# Tuning a minibinder against an RRM domain

The target is an RRM domain-containing protein from Euteleostomi, possibly just one domain of it: LASTIVQVTNLSSAVSSEQMRTLFAFLGDIEELRLYPPDNTPLSFSSKVCYVKYREPSSVGVAQHLTNTVFIDRALIVVPCFLQPTVL

The starting design is an 88-residue minibinder: NSSSKDKKIIIRILERLLEKIEKGELSKEELKKMMEELKKISSSPAARLLKRLLKIMKKESDKGKKSEGFDPKIFAIALKILQKILKQ

Structure prediction before any mutation:
């Protein structure tokens, strides 16, 4: 089975869930998107991580083209995530 | 071959889109015309992504007239991904 989830790391601490959804919705139909830490998390200096579940597995391959693209202030790392469906 | 011809058409539409955006001359009618031109060529990953980009731009234009809801940085990234796919 092909993965339908991408893990997005090396995200700016300034990124919002809305910005992530807007960017990744271009690449395919999103079933679920989760950004960590959540938007109302107190003071954080660490980079964020985001998980995007797509409806179609083919969207994962398209989304990987974002790797090494600078978004806000850092180059994105986008890889397939083979987590069990219960995570997302 | 037809794949190469389709790619040239997609590139020409993309170049026209970028020109209209830069000049501030992009309208809903121009977006509809570009979408109709895309319907005339084979469905391919690049054609589908460009069509999705055009639909997103049309929806953002409908929200407020001023395009304040459309992030230019996200748009630029989407264009870079499309260009990478067209070079494959």
């Amino acid at each position: 089975l092909a993965s339908t989830i991408v893990q997005v790391t090396n995200l700016s601490s300034a990124v919002s869930s809305e910005q992530m959804r807007t960017l990744f919705a271009f690449l395919g139909d999103i079933e679920e998107l989760r950004l960590y830490p959540p938007d109302n998390t107190p003071l954080s200096f660490s980079s964020k991580v985001c998980y995007v579940k797509y409806r179609e597995p083919s969207s994962v391959g398209v989304a990987q083209h974002l790797t090494n693209t600078v978004f806000i202030d850092r180059a994105l790392i986008v890889v397939p995530c083979f987590l069990q469906p219960t995570v997302l | 071959n037809s794949s190469s011809k389709d790619k040239k058409i997609i590139i020409r539409i993309l170049e026209r889109l970028l020109e209209k955006i830069e000049k501030g001359e992009l309208s809903k009618e121009e977006l509809k015309k570009m979408m109709e031109e895309l319907k005339k060529i084979s469905s391919s990953p690049a054609a589908r992504l460009l069509k999705r980009l055009l639909k997103i731009m049309k929806k953002e234009s409908d929200k407020g007239k001023k395009s304040e809801g459309f992030d230019p940085k996200i748009f630029a990234i989407a264009l870079k991904i499309l260009q990478k796919i067209l070079k494959q």

The target's site combines helical residues, including T22, L23, F26, V62, H65 and L66, with T69 and F71 on strands and D29 in a loop. The binder meets it with helix 3 (L49, R52, L53, I56) and helix 4 (I74, I77, A78, I81, K84, I85).

Every structure and binding verdict here is a prediction from modelling, not a measurement. Each step mutates the baseline, the best binder so far, and only improvements are carried forward.

## Step 1: R52Q+I56V+K84R

For R52Q+I56V+K84R, the predicted outcome is a loss of affinity. In the baseline, R52 forms a salt bridge with target D29 and a hydrogen bond to target A25's backbone, I56 touches target F26, and K84 bonds to target H65's backbone. The variant has no reliable pose. Losing the salt bridge is one possible cause.

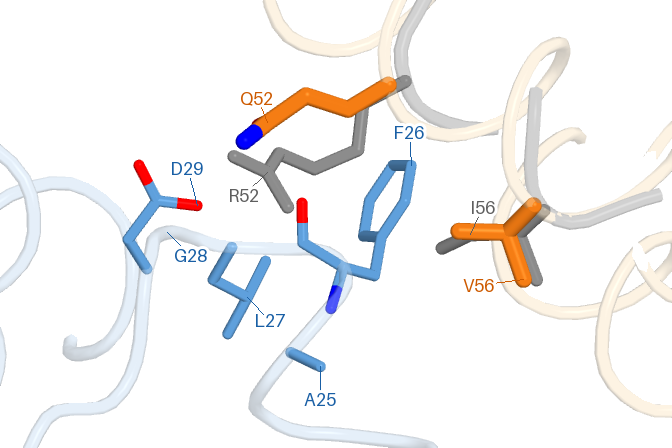
R52Q and I56V overlaid on the baseline pose near target A25, F26 and D29, with old side chains gray, new ones orange and target residues blue. These views use one predicted model apiece and draw its polar contacts as dashes; the text goes by what most predictions agree on, which may be fewer bonds.

## Step 2: L49E

The L49E variant is predicted to be an impaired binder. Leucine on helix 3 nestles against target F26, L27 and V62, while glutamate yields no convincing pose. Burying a charge in this greasy patch is probably too costly.

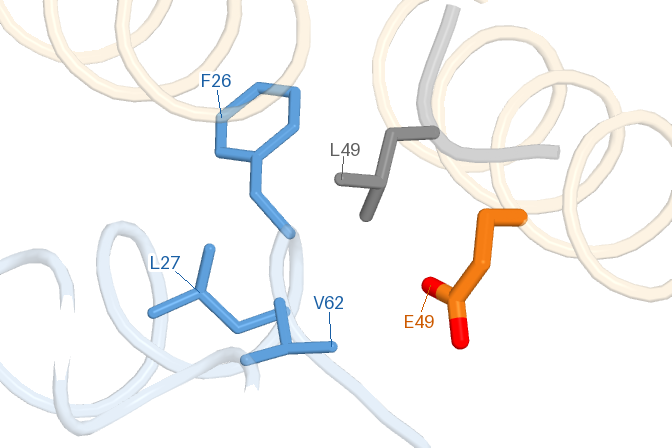
L49E beside target F26, L27 and V62.

## Step 3: A78M

With A78M, the binder is expected to grip the target better. Alanine on helix 4 touches only target F26, whereas methionine also reaches target T22. The long, flexible side chain seems to fill spare room, and A78M enters the baseline.

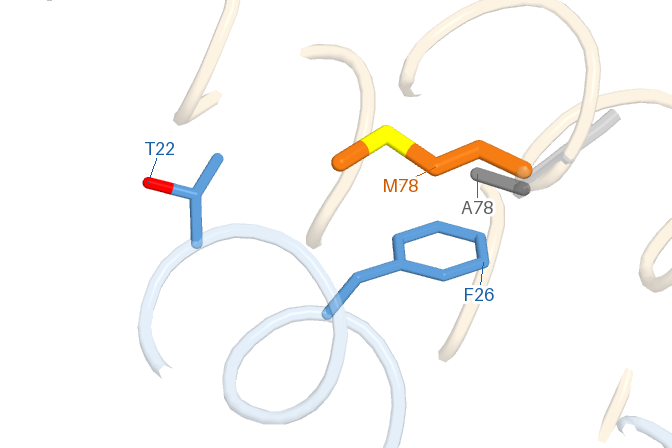
A78M beside target T22 and F26.

## Step 4: K73D+I74V

The K73D+I74V variant's computed binding is stronger than the baseline's. K73 has no steady contact, but D73 lies against target F71 and I72. V74 keeps isoleucine's contacts with target Q19, T22, L23 and F71, and farther along helix 4, K80 now meets target T69. The helix may sit more snugly, though either mutation could be responsible. Both are kept.

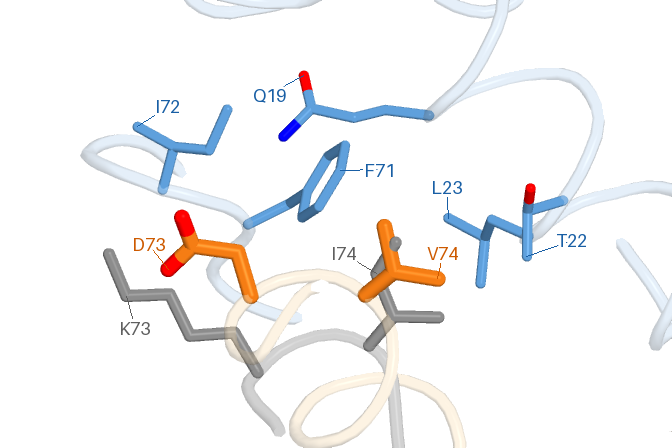
K73D and I74V with target Q19, T22, L23, F71 and I72.

## Step 5: L49M+L53I+I85L

Should L49M+L53I+I85L be made, recognition of the target is predicted to deteriorate. M49 keeps target F26 and V62 but loses L27, while I53 and L85 retain their predecessors' contacts with target F26 and H65, respectively. The binder also loses hydrogen bonds from R52 to target A25 and from D71 to target Q19. Despite a new salt bridge from K63 to target E18, these conservative swaps seem to unsettle the fit.

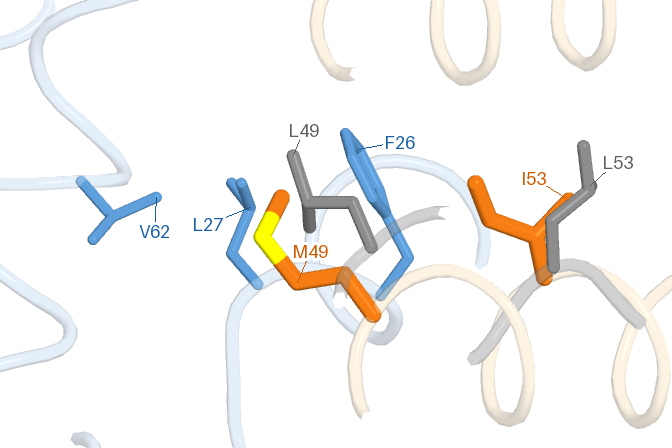
L49M and L53I near target F26, L27 and V62.

## Step 6: M78I

The verdict on M78I is sharply reduced predicted binding. Methionine in the current baseline touches target T22, L23 and F26, and isoleucine keeps only F26. Shorter and branched close to the backbone, it probably puts its bulk in the wrong place.

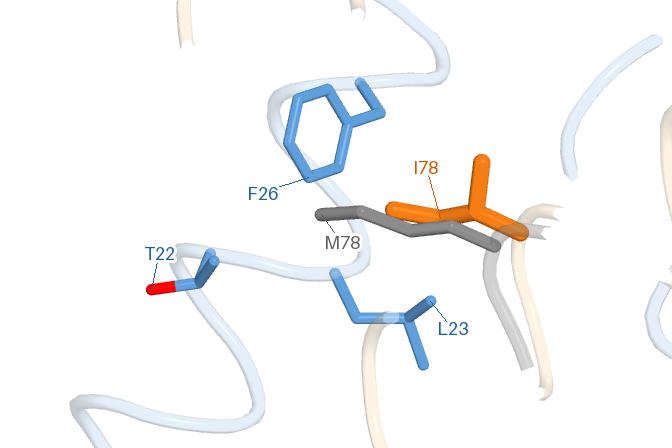
M78I beside target T22, L23 and F26.

## Step 7: L53Q+K80R+K84R

For L53Q+K80R+K84R, the prediction is a large loss of affinity. In the baseline, L53 rests against target F26, K80 touches target T69, and K84 bonds to the backbone of target H65 and T67. No trustworthy pose emerges for the variant. A polar glutamine may suit the aromatic ring poorly, but the arginines could also contribute.

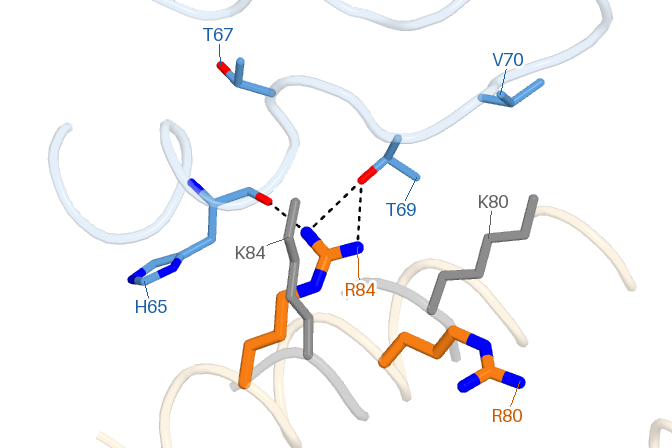
K80R and K84R near target H65, T67 and T69.

## Step 8: I81Q

The I81Q variant comes out as a roughly equivalent binder in the model. Isoleucine touches target F26, L27, H65 and L66, while glutamine keeps only L66. The contacts don't explain why this costs so little, but the result suggests that position 81 needs no large hydrophobic side chain.

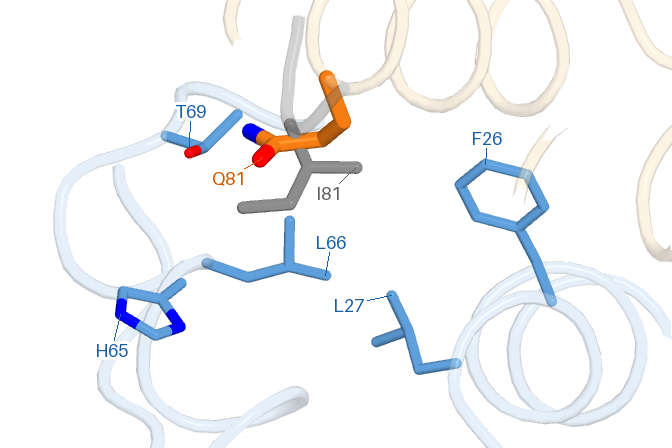
I81Q among target F26, L27, H65 and L66.

## Step 9: R52M+D71N

With R52M+D71N, the binder's predicted grip is far worse, and no dependable pose is found. Methionine cannot replace R52's salt bridge to target D29 or its hydrogen bonds to the backbone of target A25, F26 and G28. Asparagine neutralizes D71, the loop residue that bonds to target Q19. Either change could matter.

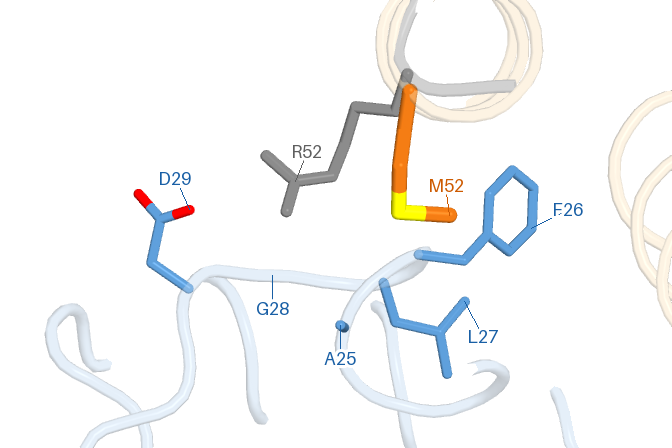
R52M overlaid on the baseline pose near target A25, F26, G28 and D29.

## Step 10: L26V+I77A+Q88N

For L26V+I77A+Q88N, modelled binding is on par with the baseline's. Binder position 26, in a loop, has no steady contact before or after. I77 touches target L23, L66, T69 and F71, while alanine keeps just L23. N88 only grazes target H65, to which Q88 made a hydrogen bond. The lost contacts appear dispensable.

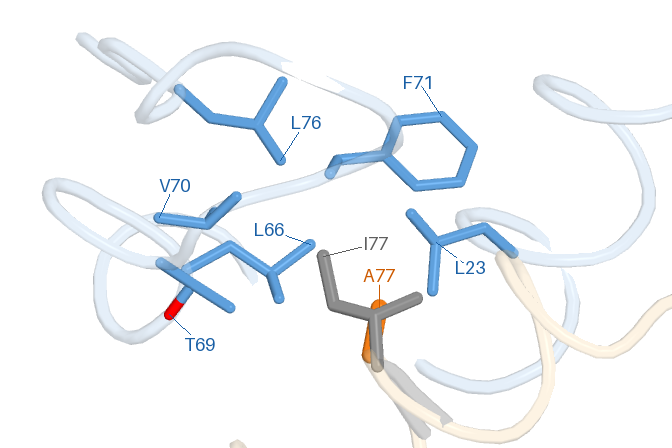
I77A near target L23, L66, T69 and F71.

## Step 11: I77A+K84D

Should I77A+K84D be made, recognition is expected to stay about the same. A77 again keeps only target L23. D84 has no steady contact, giving up lysine's backbone bonds to target H65 and T67. Those bonds may be worth little because they compete with water.

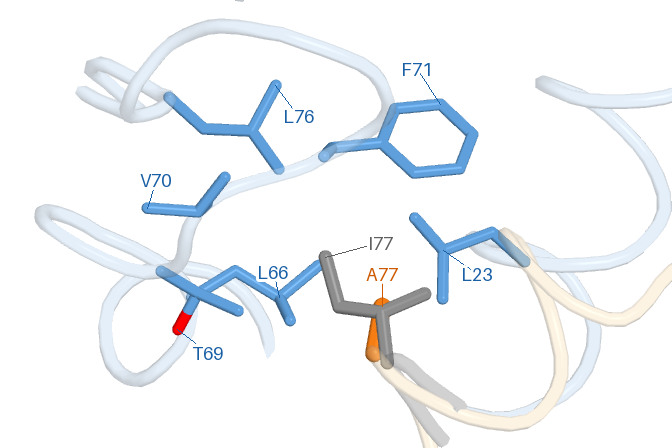
I77A with target L23, L66, T69 and F71.

## Step 12: I77A+M78Q+I81A

The computed verdict on I77A+M78Q+I81A is improved binding. The isoleucines' broad contacts shrink to target L23 for A77 and target L66 for A81. Q78 loses methionine's contact with target L23 but stays against F26 and adds a hydrogen bond to the backbone of target T22. Glutamine offers similar reach with a polar tip, and the alanines may let helix 4 settle closer. No mutation can be credited alone, and all three join the baseline.

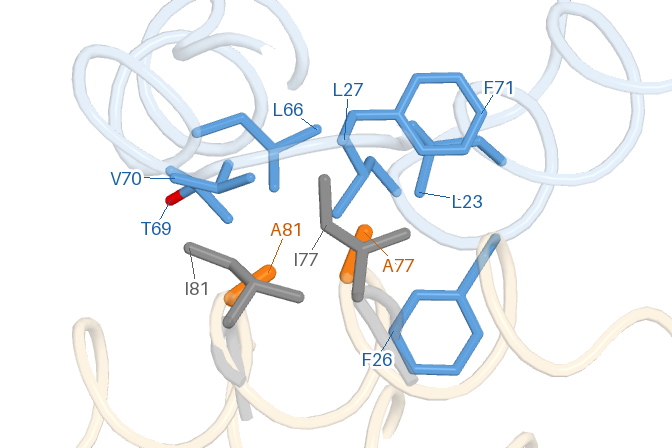
I77A and I81A near target L23, F26, L66 and F71.

## Step 13: L82F

For L82F, the predicted outcome is lower affinity. Neither side chain at this helix 4 position steadily touches the target, although binder L49 loses target L27. The ring may disturb the binder's own packing, but the contacts offer no direct explanation.

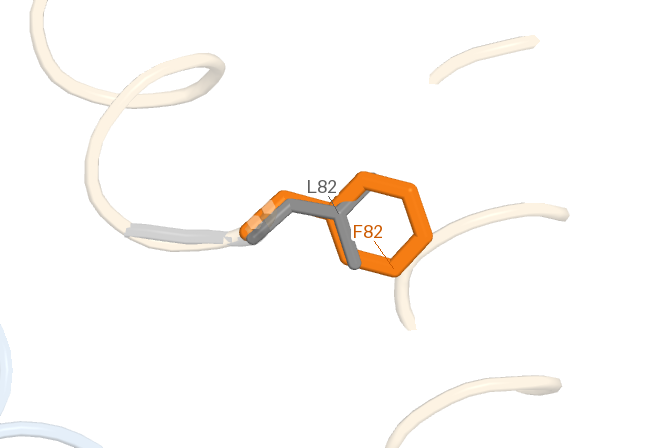
L82F, with no target residue close enough to draw.

## Step 14: L53S+D73E

The L53S+D73E variant is modelled as a severely impaired binder. S53 still touches target F26, though serine offers much less nonpolar surface than leucine. E73 merely brushes target F71 and I72, where D73 sits closely, and A77 loses target L23. Both helices may be less well seated.

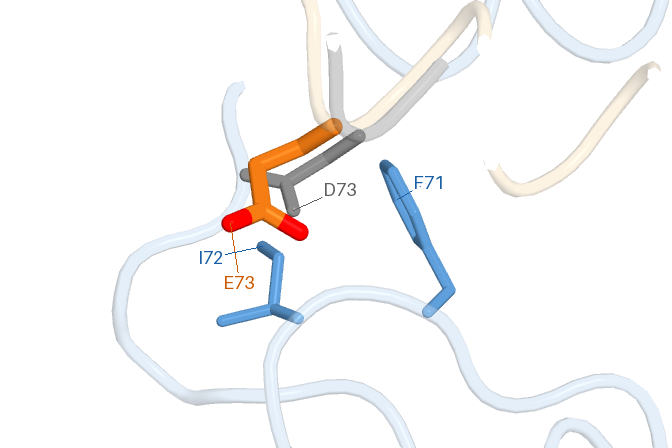
D73E beside target F71 and I72.

## Step 15: D71E

With D71E, the binder is predicted to grip the target less well. Glutamate preserves aspartate's hydrogen bond to target Q19. Elsewhere, L49 and R52 gain contacts, while K84 no longer lies against target H65. This mixed picture does not explain the decline, though the longer side chain may shift the pose.

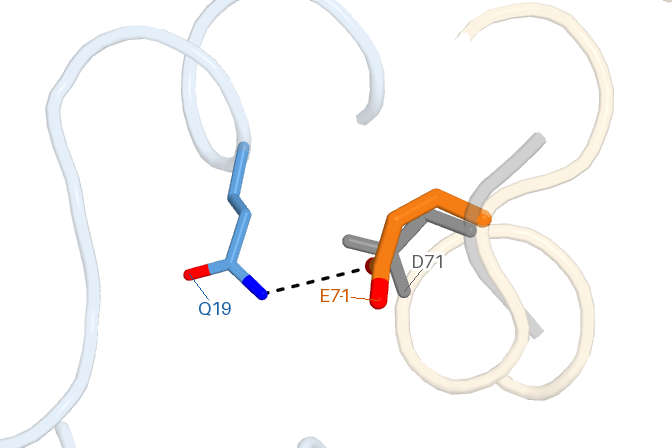
D71E beside target Q19.

## Step 16: D71L+A77E+I85K

The D71L+A77E+I85K variant's predicted binding is far weaker than the baseline's, with no credible pose. Leucine cannot make D71's hydrogen bond to target Q19. Charges also replace A77, which faces target L23, and I85, which leans on target H65. Each is a plausible mismatch.

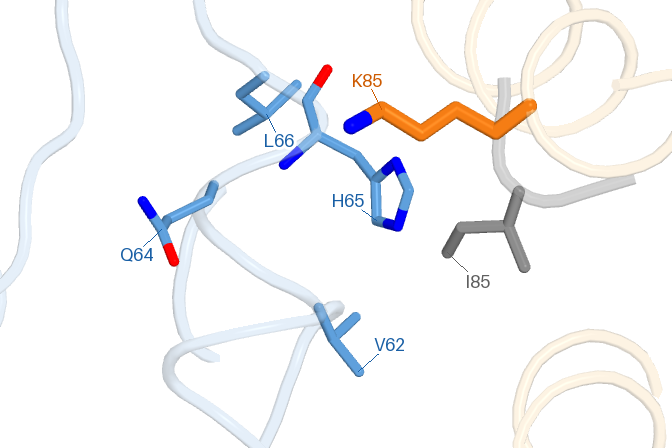
I85K overlaid on the baseline pose near target V62, H65 and L66.

## Step 17: L49W+Q88T

Should L49W+Q88T be made, recognition is expected to deteriorate greatly. W49 stays against target F26 but trades L27 for V62, and T88 loses glutamine's faint contact with target H65. A77 also slips from target L23 to F71. Tryptophan may be too bulky here, although it is not tested alone.

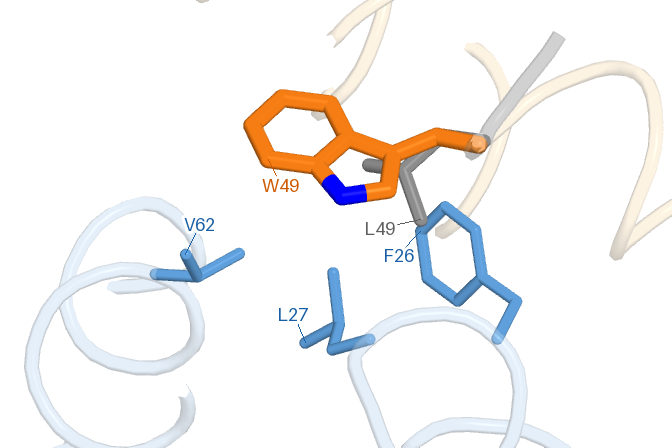
L49W beside target F26, L27 and V62.

## Step 18: R52E+I85L

The verdict on R52E+I85L is greatly reduced predicted binding. L85 touches target H65 as isoleucine does. E52 still meets target F26 but loses arginine's backbone hydrogen bonds and its salt bridge to target D29. Putting a negative charge near that aspartate is the likelier cause.

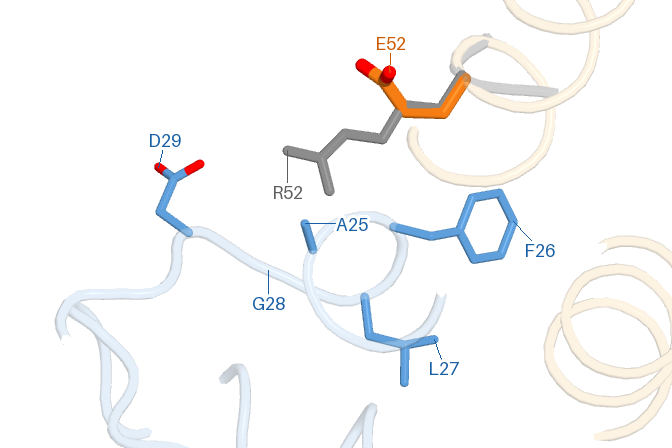
R52E near target A25, F26 and D29.

## What this target wants

The best design comes from step 12 and carries K73D+I74V+I77A+A78Q+I81A relative to the start. It has a confidently modelled interface and far better predicted binding than the starting design.

Its sequence is: NSSSKDKKIIIRILERLLEKIEKGELSKEELKKMMEELKKISSSPAARLLKRLLKIMKKESDKGKKSEGFDPDVFAAQLKALQKILKQ

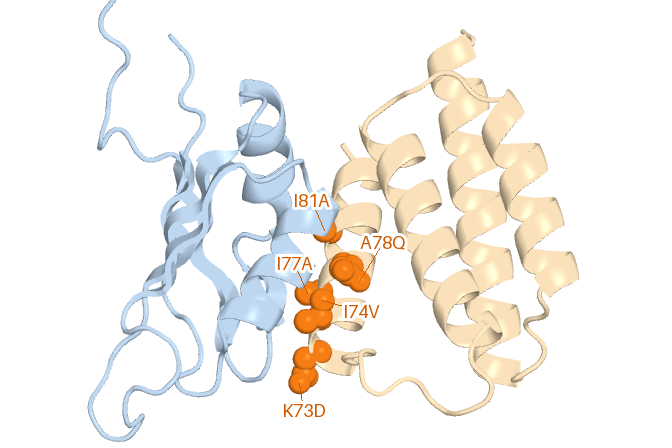
The final complex, with the target pale blue, the binder pale orange and side chains that differ from the start as orange spheres.

The predictions favor surrounding target F26 with nonpolar side chains from helix 3: L49, L53 and I56. Beside them, R52 supplies a positive charge for target D29 and hydrogen bonds for the nearby backbone. Every variant altering 49, 52 or 53 fares worse, although only L49E is tested alone.

On helix 4, the predictions favor a long, unbranched side chain at 78 that reaches target T22 and F26, either methionine or, alongside A77 and A81, glutamine. They also favor D73 with V74 near target F71, and a short aspartate at 71 for target Q19. Alanine suffices at 77 and 81, K84's hydrogen bonds appear optional, and isoleucine remains the best-supported choice at 85, against target H65.

The clearest choices to avoid in these models are glutamate at 49 or 71, isoleucine at 78 and phenylalanine at 82. Replacing R52 also looks risky. Overall, the predictions reward side chains of suitable shape and charge more than sheer contact.